# Shaping a nanobody against a ComEA family DNA-binding protein

The target, from Cellvibrionales, possibly one domain of the protein: MGLMVMCFGALPMTSFAETPVNINLATAESLAEALEGVGLAKATRIIEYREAYGPFEQIEELASVQGIGQATIDKNRDVIRLQ

The starting nanobody: QVQLVESGGGLVQAGGSLRLSCAVSGRTSSIYRLGWFRQAPGKEREFVAGIRWSSGSTYVADSAKGRFTISRDNAKNSVYLQMDSLKPEDTALYYCAAQLSPASLDPRPGNPFSYWGQGTQVTVSS

Folding the sequences together gives this model.
Amino acid sequence: MGLMVMCFGALPMTSFAETPVNINLATAESLAEALEGVGLAKATRIIEYREAYGPFEQIEELASVQGIGQATIDKNRDVIRLQ
Amino acid sequence: QVQLVESGGGLVQAGGSLRLSCAVSGRTSSIYRLGWFRQAPGKEREFVAGIRWSSGSTYVADSAKGRFTISRDNAKNSVYLQMDSLKPEDTALYYCAAQLSPASLDPRPGNPFSYWGQGTQVTVSS
């Protein structure tokens, strides 16, 4: 009977919101972990896009990746980094 | 809104060089990126090289890295693809293409380019 009630309060959500990801360098796994609404399939497409066309220079360019739209970009804007 | 005309294609021996030109007209100030694609018979169209209009940053695909160079002449509203050390597998129809928005307008994944020239043929003999 020693199981602690998980105090969800401050840490995982805050850390996630403050943990940026570089979309030009990150792995598919890191992208999927960092970007809300982006699973491994979409993260793999991000990698494929930047390998085909070169690095992103604007965050909005993510909307050229299949399955990623403006709504996804907007909810992740604070964590997306280009460099 | 943007018009693109390619030139400079032709027949060249392996190991040789060609310089392709893309004359750009219309609303050139609205271009986000201009690039070169190529399509060999029976193959899918592939991105070869691109130049960002505002930053001037360039990118060359791995298949052409070290051999192809993209550049821009703002005075002539032209973009060039210098192709050196040409190989028979570089034989293709080469297209100039423009992207006017960071986001793709084409529903196919990974194709942000919406304006296209007619293409210029490059043939590399062995």

The site spans target Y49 to Q66, offering two tyrosines (Y49, Y53), a loop with accessible backbone, and an acidic patch (E57, E60, E61). Numbering is sequential along each chain, with no antibody scheme, and CDR1 to CDR3 are the nanobody's binding loops. All structures and outcomes here are computed, and none has been checked by experiment.

Each trial alters the working design, the best nanobody so far.

## Trial 1: Y to N at position 32, S to Y at 57, A to L at 103

What happens when all three loops change? The result is a large predicted loss. Binder Y32 and S57 originally hydrogen-bond to target E61 and E57, respectively, while binder A103 only grazes the surface. The variant has no reliable placement, so the cause stays open.

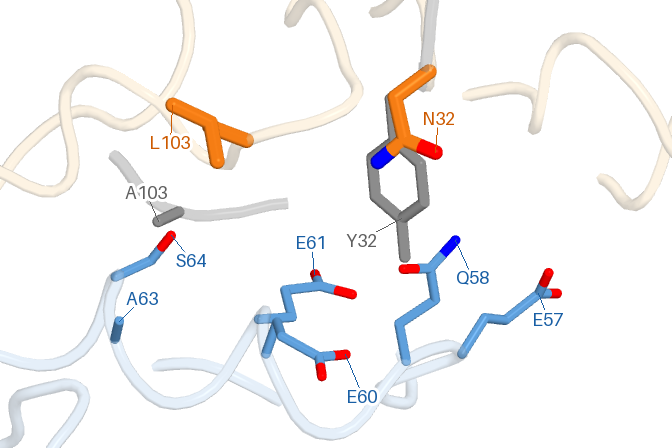
Y to N at position 32 and A to L at 103, overlaid on the earlier pose near target E61 and S64, with old side chains gray, new ones orange and target residues blue. Only one of the repeated predictions is pictured each time, with dashes for its possible hydrogen bonds; a bond that most other predictions lack is treated as absent in the text.

## Trial 2: P to M at position 102, G to A at 110, P to A at 112

How does CDR3 respond? This variant scores far below the working design. The prolines originally rest against the target's acidic patch and tyrosines, and the glycine backbone bonds to target Y53. No dependable pose remains, perhaps because these residues set the loop's shape.

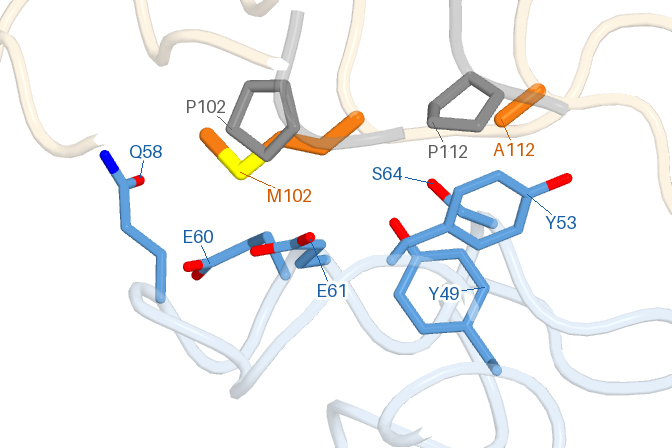
P to M at position 102 and P to A at 112, near target Y53 and E61.

## Trial 3: Y to L at position 59, S to K at 104, P to V at 109

What do two aliphatic residues and a lysine bring? They are predicted to impair binding greatly. The residues they replace contact target Y53, S64 and Q66, among others, and the new complex is too uncertain to show which change matters.

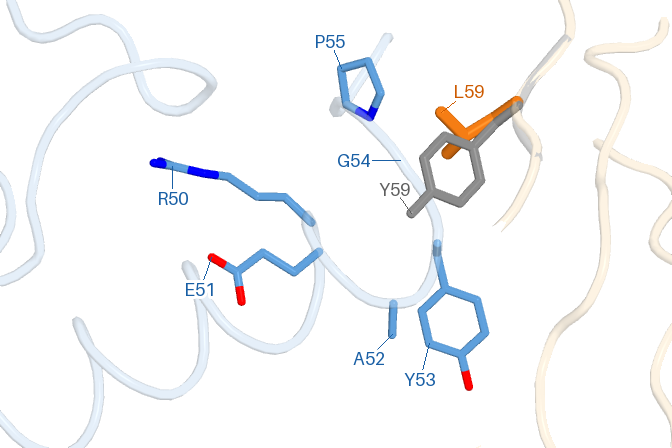
Y to L at position 59, overlaid on the earlier pose near target E51 and Y53.

## Trial 4: S to I at position 57

How does isoleucine fare in CDR2? It is computed to be strongly unfavorable. Serine's hydrogen bond to target E57 disappears with no lasting replacement. CDR3 also loses contacts with target S64 and Y53, suggesting that the added bulk disturbs the wider fit.

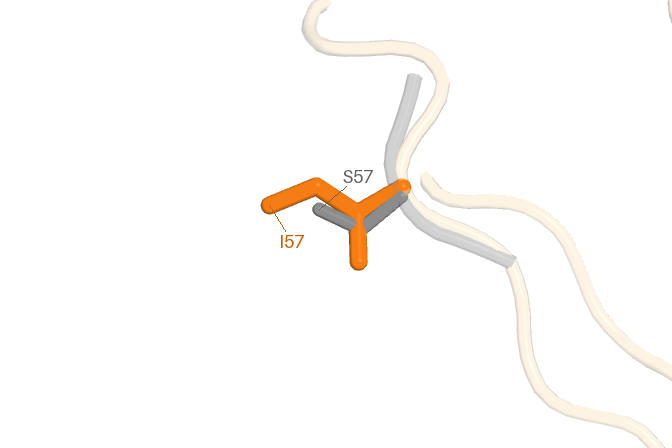
S to I at position 57, with the old binder overlaid on the new pose.

## Trial 5: S to Y at position 55, Y to L at 59, G to L at 110

What follows from these CDR2 and CDR3 changes? The nanobody is predicted to bind far more weakly. The original residues hydrogen-bond to target E57, E51 and Y53, respectively. The variant cannot be placed with confidence, and no single change can be blamed.

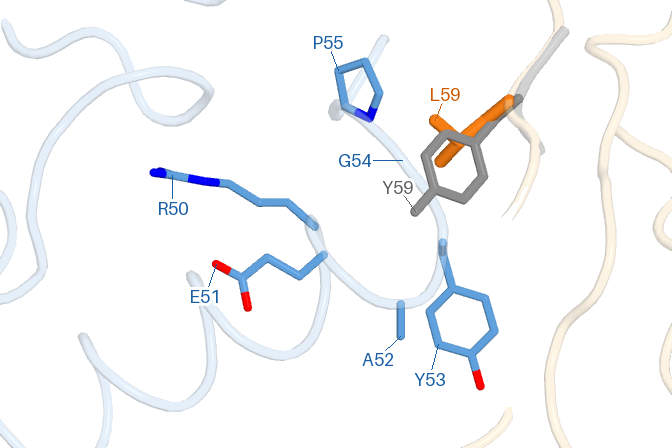
Y to L at position 59, overlaid on the earlier pose beside target Y53 and G54.

## Trial 6: Y to W at position 59

What does a larger ring do in CDR2? It gives a predicted gain and enters the working design. Tyrosine bonds to the target's E51 backbone and lies against its Y53 and G54. Tryptophan keeps these contacts, adds a backbone bond to target A52 and reaches target P55. Its broad ring and NH donor seem suited to this helix end, where backbone carbonyls are often exposed.

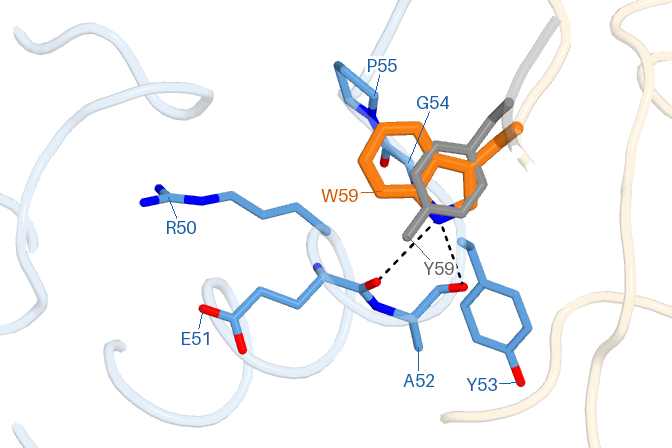
Y to W at position 59, against target R50 through P55.

## Trial 7: Y to T at position 32, W to S at 59, P to Y at 102

What if CDR1 and CDR2 each give up an aromatic ring and CDR3 receives one? A large predicted loss follows, with no trustworthy pose. Serine probably cannot cover the target loop as tryptophan does, but two residues lying against target Q58 and E61 change as well.

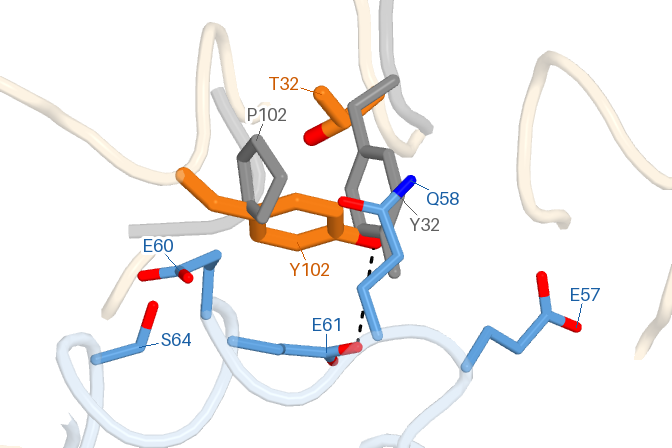
P to Y at position 102 and Y to T at 32, near target Q58 and E61.

## Trial 8: S to P at position 57, W to Y at 59, P to E at 109

How does tyrosine's return fare in this company? The variant scores far lower, and its placement is uncertain. Binder P109 has no stable contact to lose at this stage. Proline at 57 removes the hydroxyl that bonds to target E57 and may distort CDR2, while tyrosine presumably gives up tryptophan's extra reach.

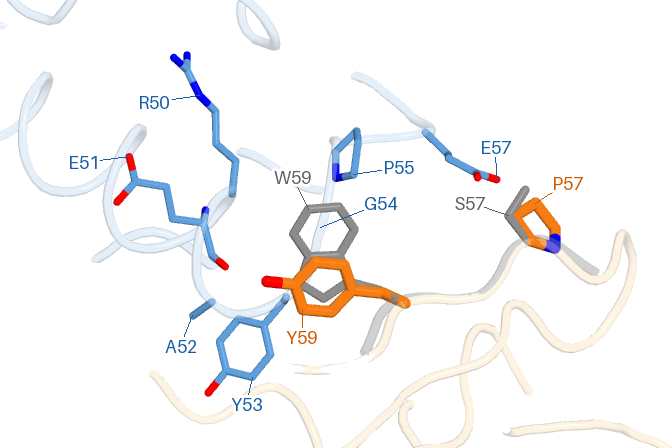
W to Y at position 59 and S to P at 57, overlaid on the earlier pose near target Y53 and E57.

## Trial 9: P to R at position 112

What does a long, charged side chain do here in CDR3? It is predicted to impair binding. Proline sits against target Y49 and Y53, whereas arginine turns to target S64 and bonds to its backbone. Binder F113 also loses target Y53, so the new bond apparently fails to repay the lost packing.

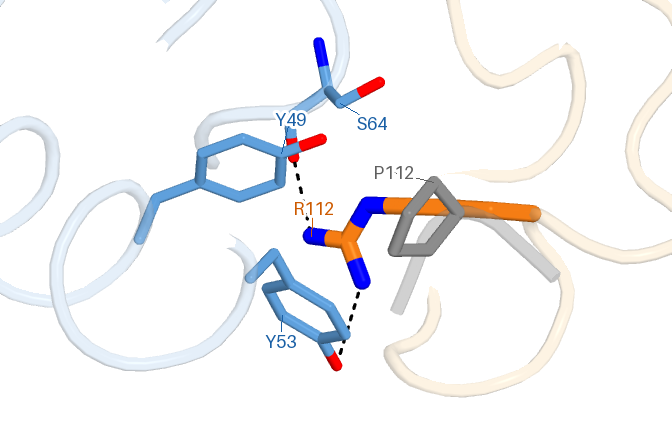
P to R at position 112, with target Y49, Y53 and S64.

## Trial 10: S to P at position 104

Does stiffening CDR3 here matter? Predicted binding is essentially unchanged, and serine stays. Proline loses serine's backbone hydrogen bond to target S64 but nestles against target A63 and S64, while binder P112 slips off target Y49. These effects may roughly cancel.

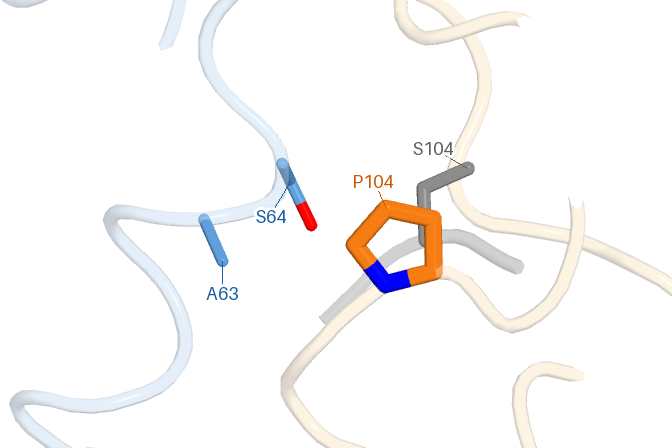
S to P at position 104, beside target A63 and S64.

## Trial 11: P to I at position 102, N to L at 111, F to M at 113

How do three nonpolar replacements suit CDR3? They are computed to be highly unfavorable, leaving no credible pose. Binder N111 only brushes target Y53, so the likelier costs are losing the phenylalanine against that ring or the proline against the acidic patch.

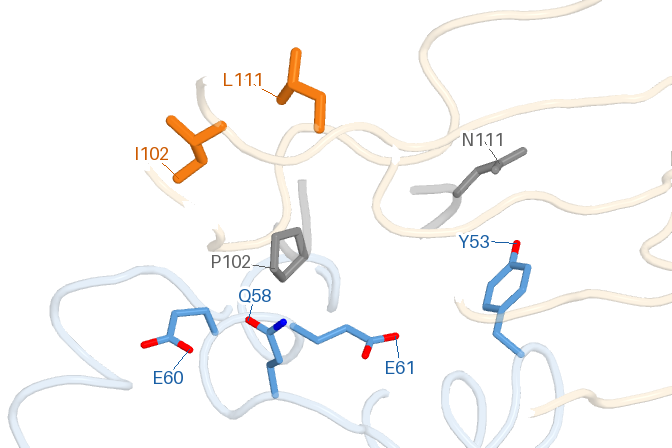
P to I at position 102 and N to L at 111, overlaid on the earlier pose near target Y53 and E61.

## Trial 12: Y to N at position 32, S to E at 57, F to Y at 113

What does more polarity in each loop produce? It brings a large predicted loss and a shifted pose. Binder position 32 moves from target Q58 and E61 to E57, and the new tyrosine adds a bond to the target's Y53 backbone. However, binder R52 loses its salt bridge to target E61, and binder R33 its bond to target Y49. The new glutamate lacks serine's bond to target E57, possibly through crowding or repulsion.

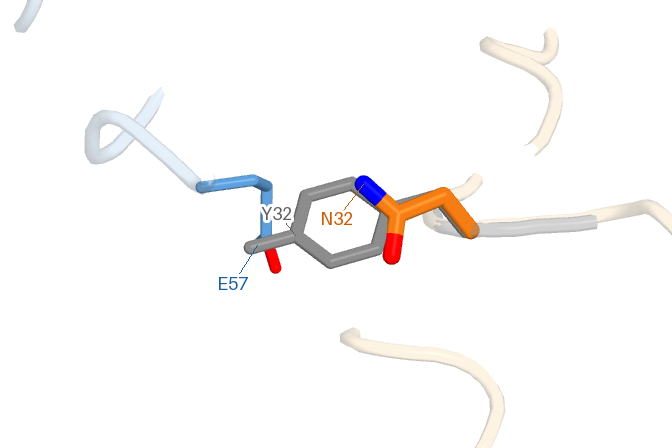
Y to N at position 32 near target E57, with the old binder overlaid on the new pose.

## Trial 13: S to R at position 55, A to Y at 103, F to S at 113

What if two side chains grow and one shrinks? Binding is predicted to be much weaker. The original residues meet target E57, A63 and Y53, respectively. Crowding or lost aromatic packing could be responsible, but there is no reliable pose to consult.

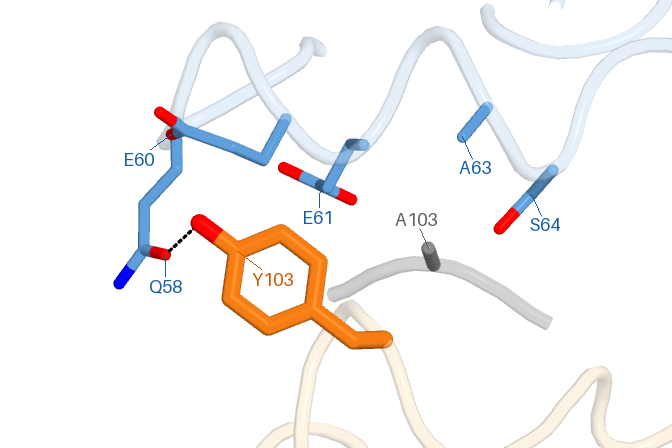
A to Y at position 103, near target E60, A63 and S64.

## Trial 14: R to S at position 52, G to S at 110, F to L at 113

How do two serines and a leucine compare? They score far below the working design, with placement unresolved. Serine cannot reproduce arginine's salt bridge to target E61, a plausible cost, though the phenylalanine against target Y53 goes too.

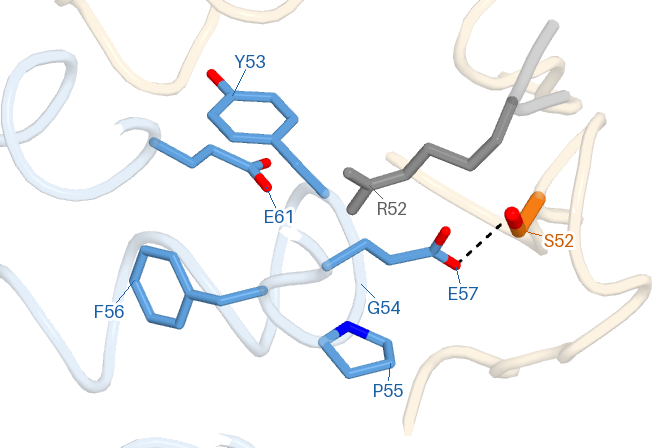
R to S at position 52, near target P55, E57 and E61.

## Trial 15: S to V at position 57

Where does valine land? It scores about level with the working design, which keeps serine. The hydrogen bond to target E57 gives way to a glancing touch, so that bond appears dispensable. Isoleucine's predicted loss therefore more likely reflects its extra carbon.

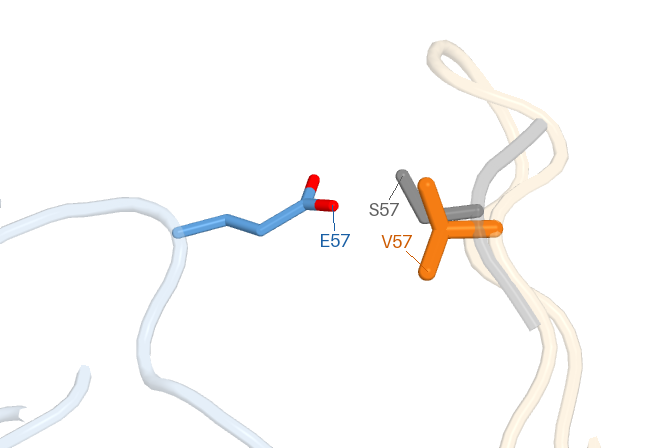
S to V at position 57, beside target E57.

## Trial 16: S to D at position 29, S to T at 55, N to D at 111

What do two aspartates and a threonine do? Together they are predicted to improve binding, and all are carried forward. Their own contacts do not explain it: position 29 still has no steady partner, 55 still bonds to target E57, and 111 still skims target Y53. Elsewhere, binder R52 gains a salt bridge to target E57 and binder Q99 bonds to target Y49 and S64, while backbone bonds involving target E51 and S64 are lost. The effect may be indirect.

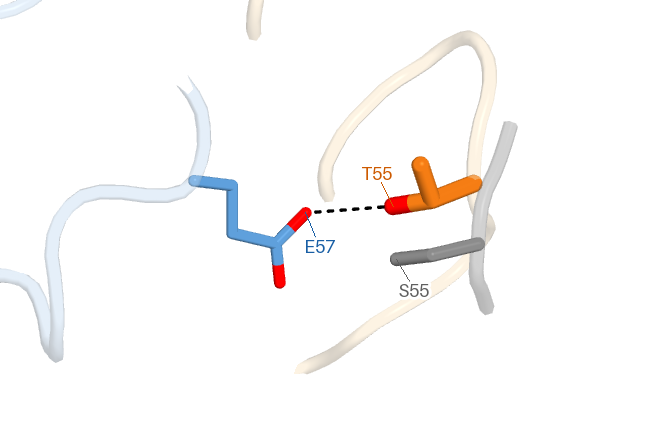
S to T at position 55, beside target E57.

## Trial 17: Y to L at position 32, W to V at 53, T to S at 55

What comes of trimming CDR1 and CDR2? The variant is predicted to bind more tightly and becomes the working design. Leucine touches target E61 without tyrosine's hydrogen bond, binder position 53 has no stable contact either way, and serine keeps the bond to target E57. Binder W59 regains its bond to target E51, and binder P102 trades target E60 and E61 for A63. The loops may settle better, but no single change earns the credit.

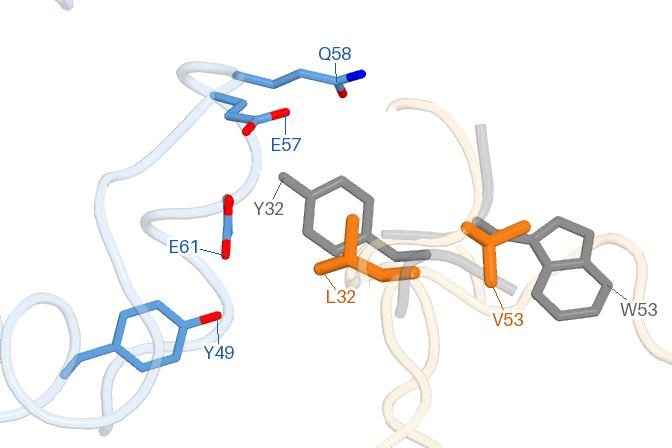
Y to L at position 32 and W to V at 53, with target E57 and E61.

## Trial 18: F to Y at position 113

What difference does one hydroxyl make in CDR3? It causes a large predicted loss. Phenylalanine lies against target Y53, while the tyrosine variant finds no convincing pose. The hydroxyl may be hard to accommodate without moving the binder, which would fit the shift in trial 12.

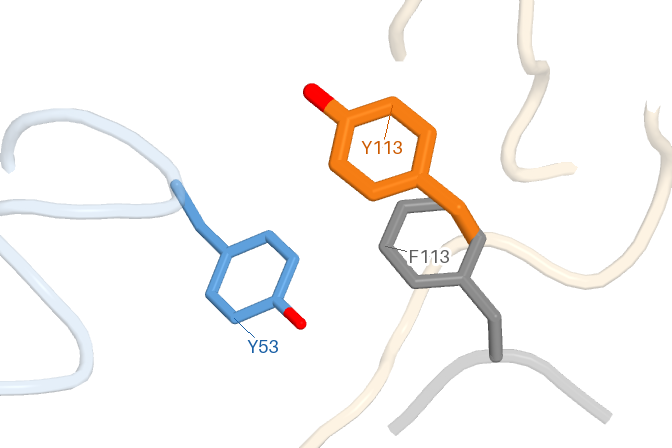
F to Y at position 113, beside target Y53.

## The resulting design

The best design comes from trial 17 and scores far above the start. It carries S to D at position 29, Y to L at 32, W to V at 53, Y to W at 59 and N to D at 111.

Its sequence: QVQLVESGGGLVQAGGSLRLSCAVSGRTDSILRLGWFRQAPGKEREFVAGIRVSSGSTWVADSAKGRFTISRDNAKNSVYLQMDSLKPEDTALYYCAAQLSPASLDPRPGDPFSYWGQGTQVTVSS

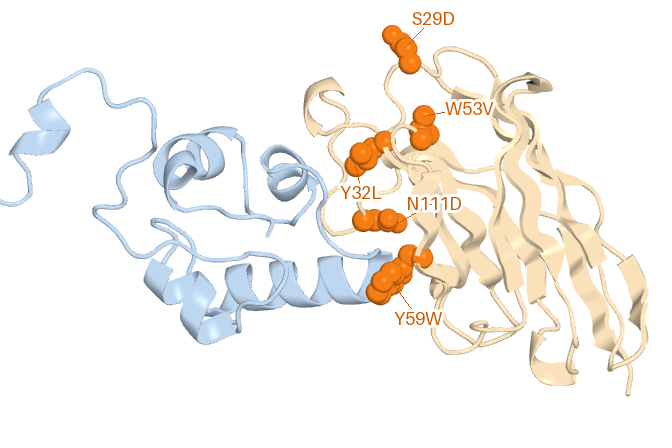
The final complex, with the target pale blue, the binder pale orange and side chains that differ from the start as orange spheres.

## What this target wants

The predictions favor nonpolar rings around target Y53, supplied by binder F47, W59, P112 and F113. Single changes support tryptophan over tyrosine at 59, proline over arginine at 112, and phenylalanine over tyrosine at 113.

The favored design meets the target's acidic patch with binder R33 and R52, backed by small side chains at 55 and 57 and leucine at 32. Binder Q99 hydrogen-bonds to target Y49 and S64, while binder P102 covers target A63 and S64.

Valine at binder position 57 and proline at 104 appear tolerated. The predictions argue against bulkier residues at 57 and, less certainly because those changes come in groups, against replacing binder R52, P102 or G110.